Side-chain swaps in an antibody Fv against a bacterial MmcQ/YjbR family DNA-binding protein

The target was a bacterial MmcQ/YjbR family DNA-binding protein: MNLAQLRNYFTTKAGSFEDFPFDETTMVIKIQNKMFALIALEKDPLEISLKCDPYLAESFRTQYKAVSAGYHLNKRHWNSIVLDGSIPNKVVLEMIDHSYQLVFDKLTKKNKAEIEKLIEE

The starting Fv, with VH and VL each numbered sequentially, was: VH: EVKLEESGAELVRPGASVTLSCAASGYTLAAYLMHWVKQPPVGGLEWIGTLAPANGETAYNQNFKGRATLTADKSSSTAYMELRSLTSEDSAVYYCTRDLWISPNPLLSLILGYWGQGTSVTVSS VL: DIQMTQSPSSLSASLGGKVTITCQSSQDLGIFVGWYQHKPGKGPRLLIHYTVLRGPDIPSRFSGSGSGRDYSFSISNLEPEDTATYYCLQSDDLPLTFGAGTKLELK

Predicted complex (target, then binder):
């Protein structure tokens, strides 16, 4: 999975937008003011960091060598994923969806409703 | 609170069609996939299909392809399943179930998160 | 279609005990297994998704595990309201397919 495919998929996550809060090479994807994905643009293969439930994170790390604990972020809630083709694209998209949903679930009821209405039109 | 209220029991003739409704409240219908599941009187559960209400995209179980049509009306927050050419094998309880997560794609994130109470359909000669 | 072979078909267990239900699939599923509880006259209830994640408001006494083709679901500290039929579901490939179900009765 390449950067163009990732960017295209992020456009399907309602209320998401790109930002560069740290440097020029770490692309951060946010909903509201909360990040759910970080992409290391200068790495080849690409590396993406995603939020994950701690139990599911251990399952992924056991199943996939390309998945490791996110360092310099909250290690319990972040995975780093090397996009080297060893993880099926469907699984990567589901990891993105999971990270998005974890952040979405912590939004206020008002902000959840706003995002849901964006999907409506 | 997410609620799915399904239409009432149906008694229909073989060869007829039936349209079942699923009224959604407590969330925005368009934001989540809607799935439909069959439970025959004997046996387990069978997935019928999935609808993305935002854009009308669908995925169907081949066992129902050509006989089932999934639709939604965003203005009434109601999903529908039409089942055509009914036989006695279609006598069952039918459930609507909302996906757990926001998803615009009926091929991803298929988690049957919230369920209606079911609609009983009886096909009798 | 992916076949889900669920066992046992029925079991009886004591209050406060533990039960384990299994599903074996006809191909590798990765994380794409869910577990559902169904009681007569009600809609099914999501218990577990993605093999290990509890659904909303599901107590920690419900748990799931597995990988490859072998998946397990357990209920600990059994309560009378756990009397129900339990189904596994694979969501790795379409059509979605359920196991045949396990009827659990509490004594």
């Amino acid at each position: 999975m390449n950067l163009a495919q990732l960017r295209n998929y992020f456009t399907t996550k309602a209320g998401s937008f790109e930002d560069f809060p740290f440097d020029e090479t770490t692309m951060v994807i946010k909903i509201q003011n909360k990040m759910f994905a970080l992409i290391a643009l200068e790495k080849d293969p690409l590396e993406i960091s995603l939020k994950c439930d701690p139990y599911l994170a251990e399952s992924f790390r056991t199943q996939y060598k390309a998945v490791s604990a996110g360092y310099h972020l909250n290690k319990r809630h972040w995975n780093s994923i090397v996009l080297d083709g060893s993880i099926p694209n469907k699984v990567v998209l589901e990891m993105i969806d999971h990270s998005y949903q974890l952040v979405f679930d912590k939004l206020t009821k008002k902000n959840k409703a706003e995002i849901e209405k964006l999907i409506e039109e | 609170e997410v609620k799915l209220e399904e239409s009432g029991a149906e008694l229909v003739r073989p060869g007829a069609s039936v349209t079942l409704s699923c009224a959604a409240s407590g969330y925005t219908l368009a934001a989540y996939l809607m799935h439909w599941v069959k439970q025959p009187p004997v046996g387990g559960l069978e997935w019928i299909g999935t609808l993305a209400p935002a854009n009308g995209e669908t995925a169907y179980n081949q066992n129902f392809k050509g006989r089932a049509t999934l639709t939604a009306d965003k203005s009434s927050s109601t999903a529908y399943m039409e089942l055509r050419s009914l036989t006695s094998e279609d006598s069952a309880v039918y459930y609507c179930t909302r996906d757990l997560w926001i998803s615009p794609n009926p091929l991803l994130s298929l988690i049957l998160g919230y369920w209606g109470q079911g609609t009983s359909v009886t096909v009798s000669s | 279609d992916i076949q889900m072979t669920q066992s046992p078909s029925s079991l009886s267990a004591s209050l406060g005990g533990k039960v384990t239900i299994t599903c074996q699939s006809s191909q590798d599923l990765g994380i794409f297994v869910g577990w559902y509880q169904h009681k007569p006259g009600k809609g099914p209830r999501l218990l577990i998704h993605y093999t290990v994640l509890r659904g909303p408001d599901i107590p920690s006494r419900f748990s799931g595990s597995g990988s490859g083709r072998d998946y397990s679901f357990s209920i600990s500290n059994l309560e009378p309201e756990d009397t129900a039929t339990y189904y596994c579901l694979q969501s790795d490939d379409l059509p979605l397919t359920f196991g045949a179900g396990t009827k659990l009765e509490l004594k």

Every structure and binding outcome here was computed, and none was measured.

The first variant was VH A30P + VL D92N. VH A30 rested against target E120, and the backbone of VL D92 hydrogen-bonded to target K90. In the prediction, the pair appeared neutral for binding, so the starting design remained the baseline, the best so far. Both contacts survived, suggesting that neither needed the original side chain.

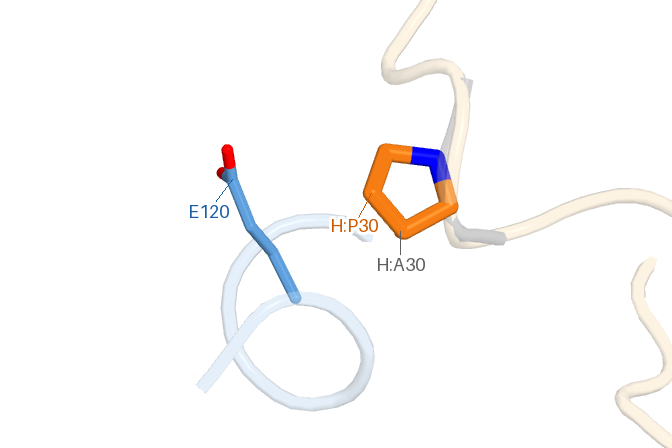
VH A30P near target E120, with the old side chain gray, the new one orange and target residues blue. Each close-up shows one of several predicted models, with close polar atoms joined by dashes; a bond that most other predictions lack is treated as absent in the text.

VL D92L then revisited that backbone bond to target K90 on its own. Benchmarked against the baseline, it ranked about equally for predicted binding and was set aside. Leucine kept the bond, as asparagine had, presumably because a main-chain contact can outlast a change of side chain.

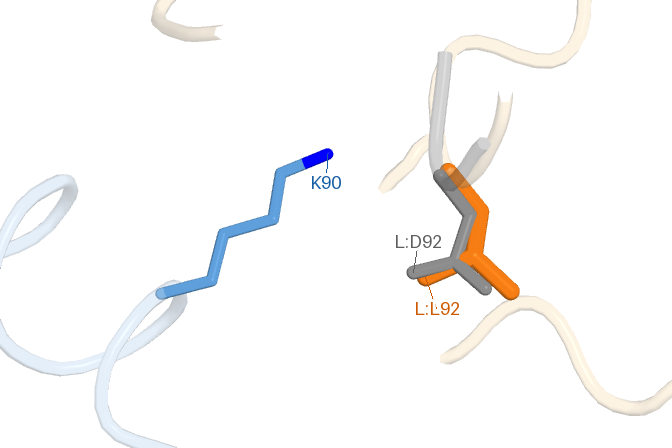
VL D92L beside target K90.

In VH Y32R + VH S109G, the tyrosine in CDR-H1 had packed and hydrogen-bonded against target E116, while the serine in CDR-H3 had bonded to target E94 and D97. The baseline was predicted to remain the better binder. Arginine formed a salt bridge with E116, and glycine kept only the backbone bond to E94. The new charge pair may not have repaid the lost ring and hydroxyl groups, though either swap could have been responsible.

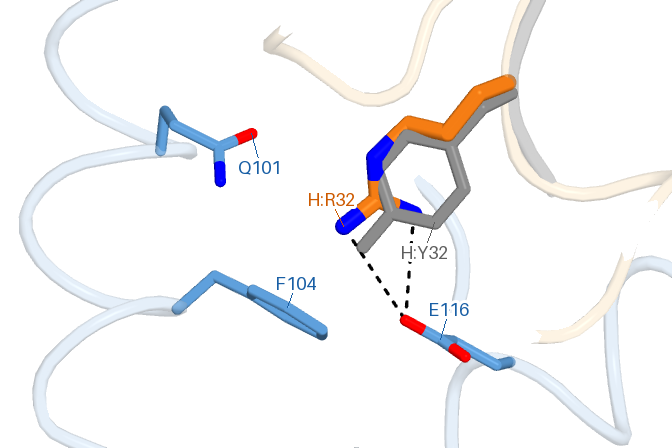
VH Y32R with target Q101, F104 and E116.

VH A30T + VH P104G changed the alanine on target E120 and a CDR-H3 proline that grazed target T12. Modelled with the target, this variant seemed no different as a binder and was not kept. Threonine only brushed target I119 and E120, and glycine made no lasting contact, so both sites looked peripheral.

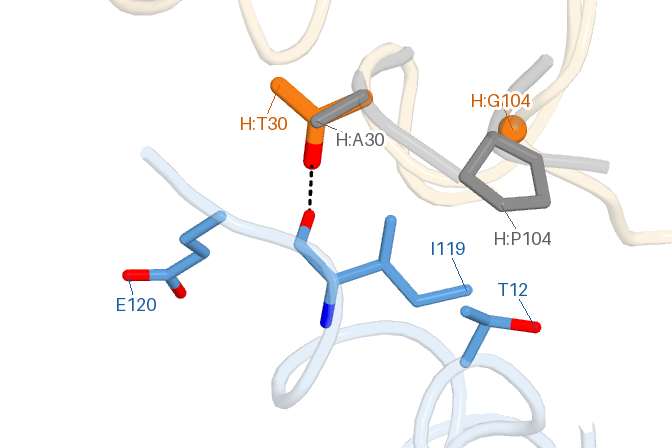
VH A30T + VH P104G with target T12, I119 and E120.

Next came VH L108T + VL V52I. The leucine lay against target Y9, K90 and L93, and the valine in CDR-L2 against target Y55 and L56. By the calculation, the pair appeared to boost binding, and it became the baseline. Threonine made only glancing contacts, isoleucine kept the valine's partners, and VH I102 gained target Y100. The larger isoleucine may have filled its hydrophobic patch better, but the contacts did not clearly explain the gain, and neither swap was tried alone.

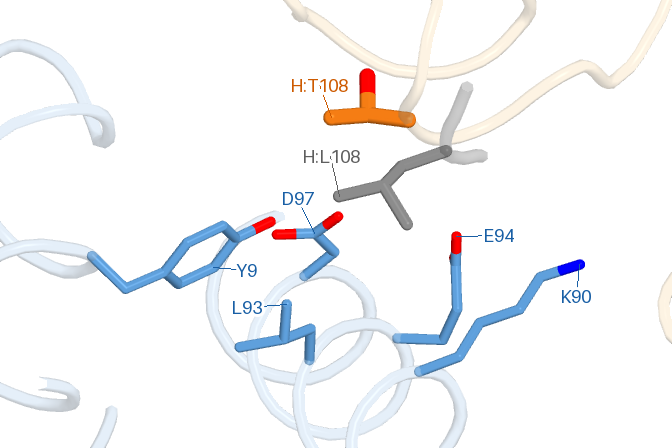
VH L108T with target Y9, K90, L93, E94 and D97.

VH L100A + VL F32W altered a leucine that skimmed target Q101 and a CDR-L1 phenylalanine seated on target K90, V91 and E94. Against the new baseline, it ranked lower for predicted binding and was dropped. Tryptophan held V91 and E94 but lost K90, while alanine still skimmed Q101. The bigger ring may have fitted poorly, or the leucine may have supported its own loop.

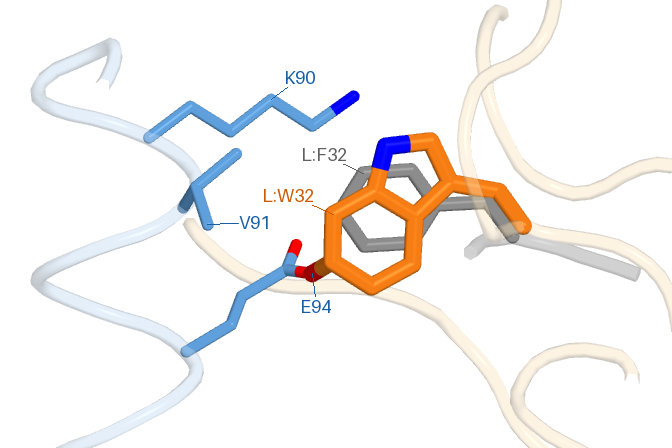
VL F32W with target K90, V91 and E94.

VH Y32V + VH I102D replaced the tyrosine on target E116 and an isoleucine that nestled against target Y100, F104 and I119, its backbone bonded to target Q101. The baseline was expected to be by far the better binder, and it stayed. The variant could not be placed reliably on the target, so no new contacts could be read. Putting a carboxylate against a hydrophobic patch was probably costly, and valine also lacked the tyrosine's hydroxyl.

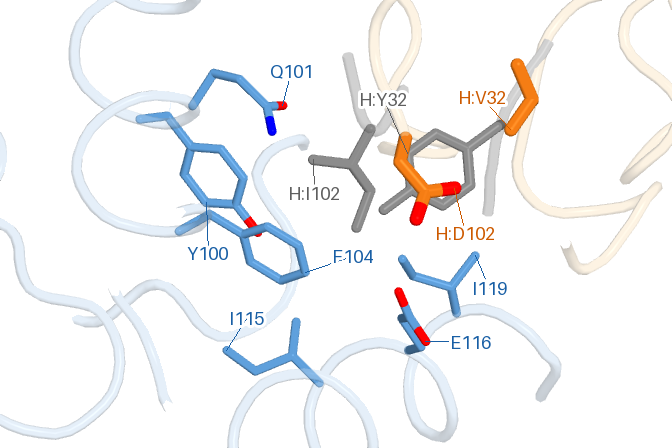
VH Y32V + VH I102D with target Y100, Q101, F104, I115, E116 and I119.

VH S109P + VL L53R involved a serine that by now only grazed target E94 and a leucine lying on target D53 and L56. The modelled variant seemed a much weaker binder and was discarded. Proline packed on E94, and arginine traded L56 for target H98 without forming a salt bridge to D53. Proline, which is rigid and has no backbone NH, may have strained the loop, or arginine may have been unwelcome beside L56.

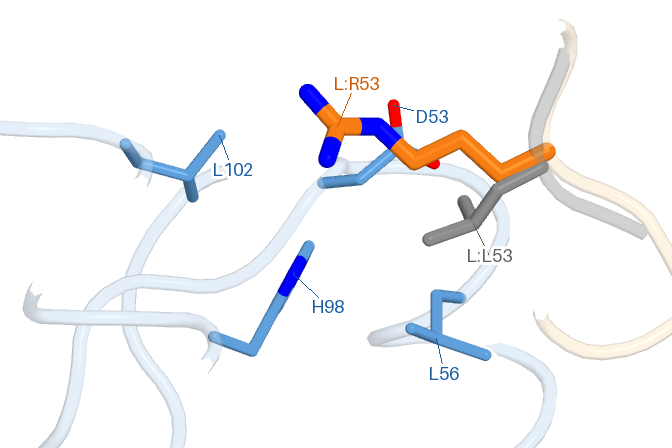
VL L53R with target D53, L56, H98 and L102.

VH Y27N + VH I102L changed a tyrosine at the fringe of target E116 and the isoleucine on target Y100, F104 and I119. The computation suggested that this severely compromised binding, so the baseline held. Leucine kept the same partners and asparagine still brushed E116, but neighboring VH T28 lost its hydrogen bonds to E116. Y27 may have been holding CDR-H1 in shape, although a need for isoleucine's particular branching could not be excluded.

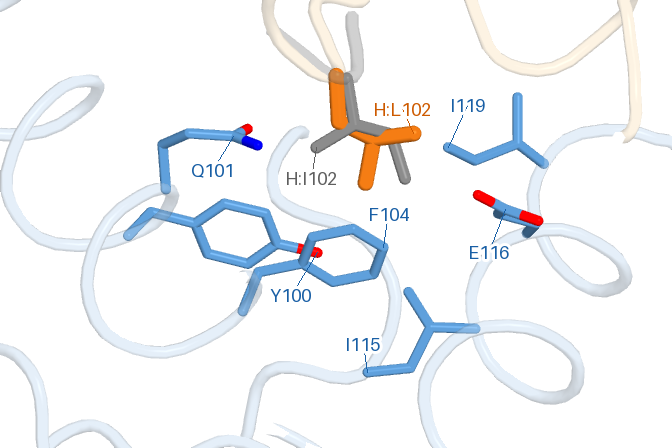
VH I102L with target Y100, Q101, F104, I115, E116 and I119.

In VH W101G + VL S91R, the tryptophan had covered target D97, H98 and Q101, while the CDR-L3 serine lay at the edge of target K90. Set against the baseline, the variant ranked higher for predicted binding and took its place. Glycine gave up nearly all the tryptophan's contact, and arginine formed a salt bridge with target E94. A positive charge plausibly suited this acidic stretch, and removing the ring may have made room, but the credit belonged to the pair.

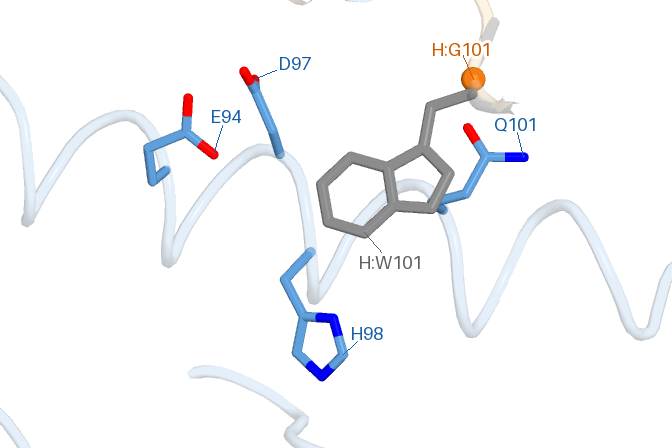
VH W101G with target E94, D97, H98 and Q101.

VH D99N changed a CDR-H3 aspartate with no persistent target contact. This variant was predicted to outperform the baseline and was carried forward. Asparagine also stayed clear of the target, yet VH P104 settled on target Y9 and VH S109 regained hydrogen bonds to target E94. The effect was presumably indirect, through loop shape or the removal of a negative charge facing an acidic surface.

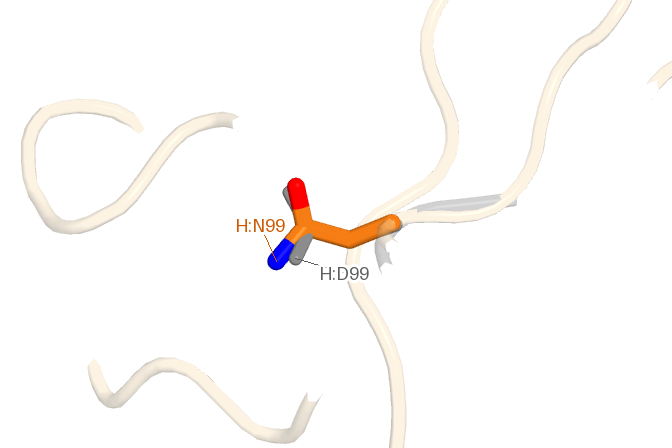
VH D99N, with no target residue close enough to be drawn.

VH S109H + VL Y50I replaced the serine bonded to target E94 and D97 and a tyrosine that packed on target L56 and H98 and bonded to E94. In the modelled complex, the variant seemed about as good a binder, and the baseline stood. Histidine bonded to target Y9, E94 and D97 and packed on L93, while isoleucine kept only L56. A gain at one site may have offset a loss at the other.

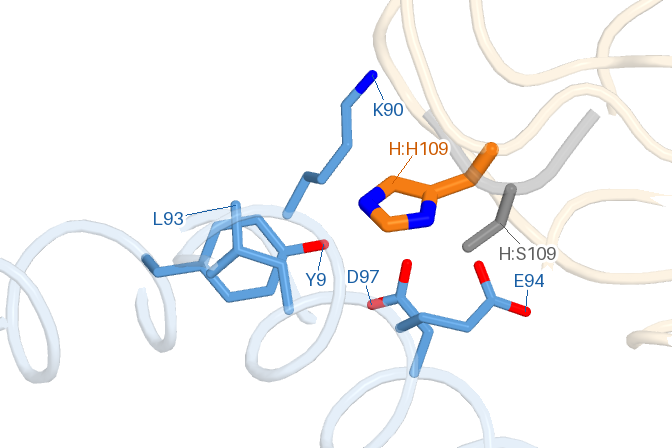
VH S109H with target Y9, K90, L93, E94 and D97.

VH A31F + VL Y50S changed an alanine tucked against target E116 and I119, along with the same tyrosine on target L56, H98 and E94. In the prediction, the pair appeared to weaken binding greatly and was rejected. Phenylalanine reached target F104 and I115, but the Fv shifted, and VH T28 and Y32 lost hydrogen bonds to E116. The ring may have pried CDR-H1 away. Serine, unlike isoleucine, also gave up L56, which may have added to the cost.

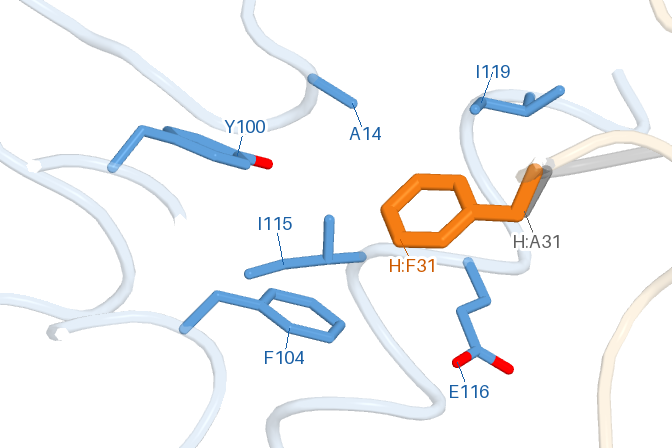
VH A31F with target A14, Y100, F104, I115, E116 and I119.

VH T28S trimmed a threonine that hydrogen-bonded to target E116 and packed on E116 and E120. Compared with the baseline, it ranked about equally for predicted binding and was not adopted. Serine kept the backbone bond to E116 and turned its side-chain bond to E120, suggesting that the methyl group mattered little.

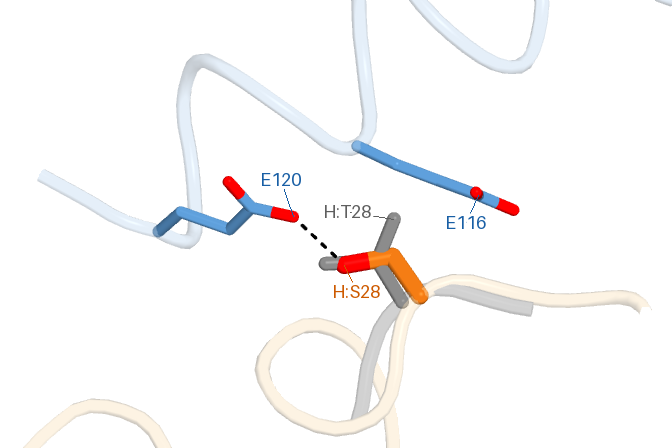
VH T28S with target E116 and E120.

The best design overall carried VH D99N + W101G + L108T and VL V52I + S91R. It had a confidently modelled interface and was predicted to bind far better than the start: VH: EVKLEESGAELVRPGASVTLSCAASGYTLAAYLMHWVKQPPVGGLEWIGTLAPANGETAYNQNFKGRATLTADKSSSTAYMELRSLTSEDSAVYYCTRNLGISPNPLTSLILGYWGQGTSVTVSS VL: DIQMTQSPSSLSASLGGKVTITCQSSQDLGIFVGWYQHKPGKGPRLLIHYTILRGPDIPSRFSGSGSGRDYSFSISNLEPEDTATYYCLQRDDLPLTFGAGTKLELK

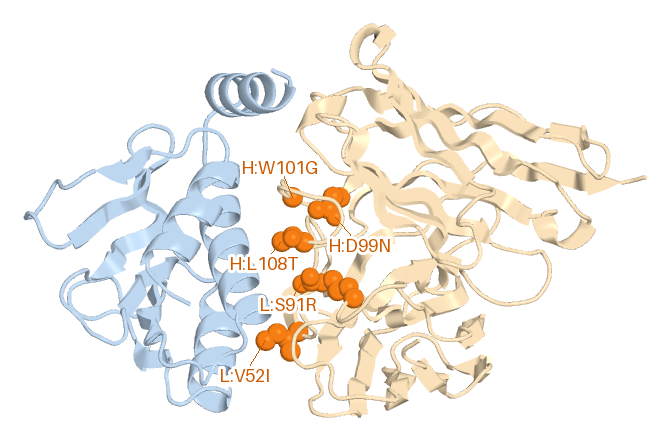
The whole final complex, with the target pale blue, the binder pale orange and side chains that differ from the start as orange spheres.

Taken together, the predictions favored a binder that met the target's acidic residues with hydrogen-bond donors or positive charge and covered its hydrophobic patches with well-fitting nonpolar side chains. At target E94 and D97, that meant VL R91, a polar VH 109 such as serine or histidine, and neutral asparagine at VH 99. At target E116, it meant a small hydroxyl residue at VH 28, alanine at VH 31 and tyrosine at VH 32. VH I102 covered target Y100, F104 and I119, VL I52 covered Y55 and L56, VL F32 sat on V91, and tyrosine or isoleucine at VL 50 met L56. VH 30 and VL 92 tolerated change, and large side chains were unnecessary at VH 101 and 108.

The predictions argued against replacing VH Y27, Y32 or I102, adding bulk at VH 31 or VL 32, placing glycine or proline at VH 109, and introducing VL S50 or R53. Each of these warnings came from paired swaps, so none was pinned on a single residue.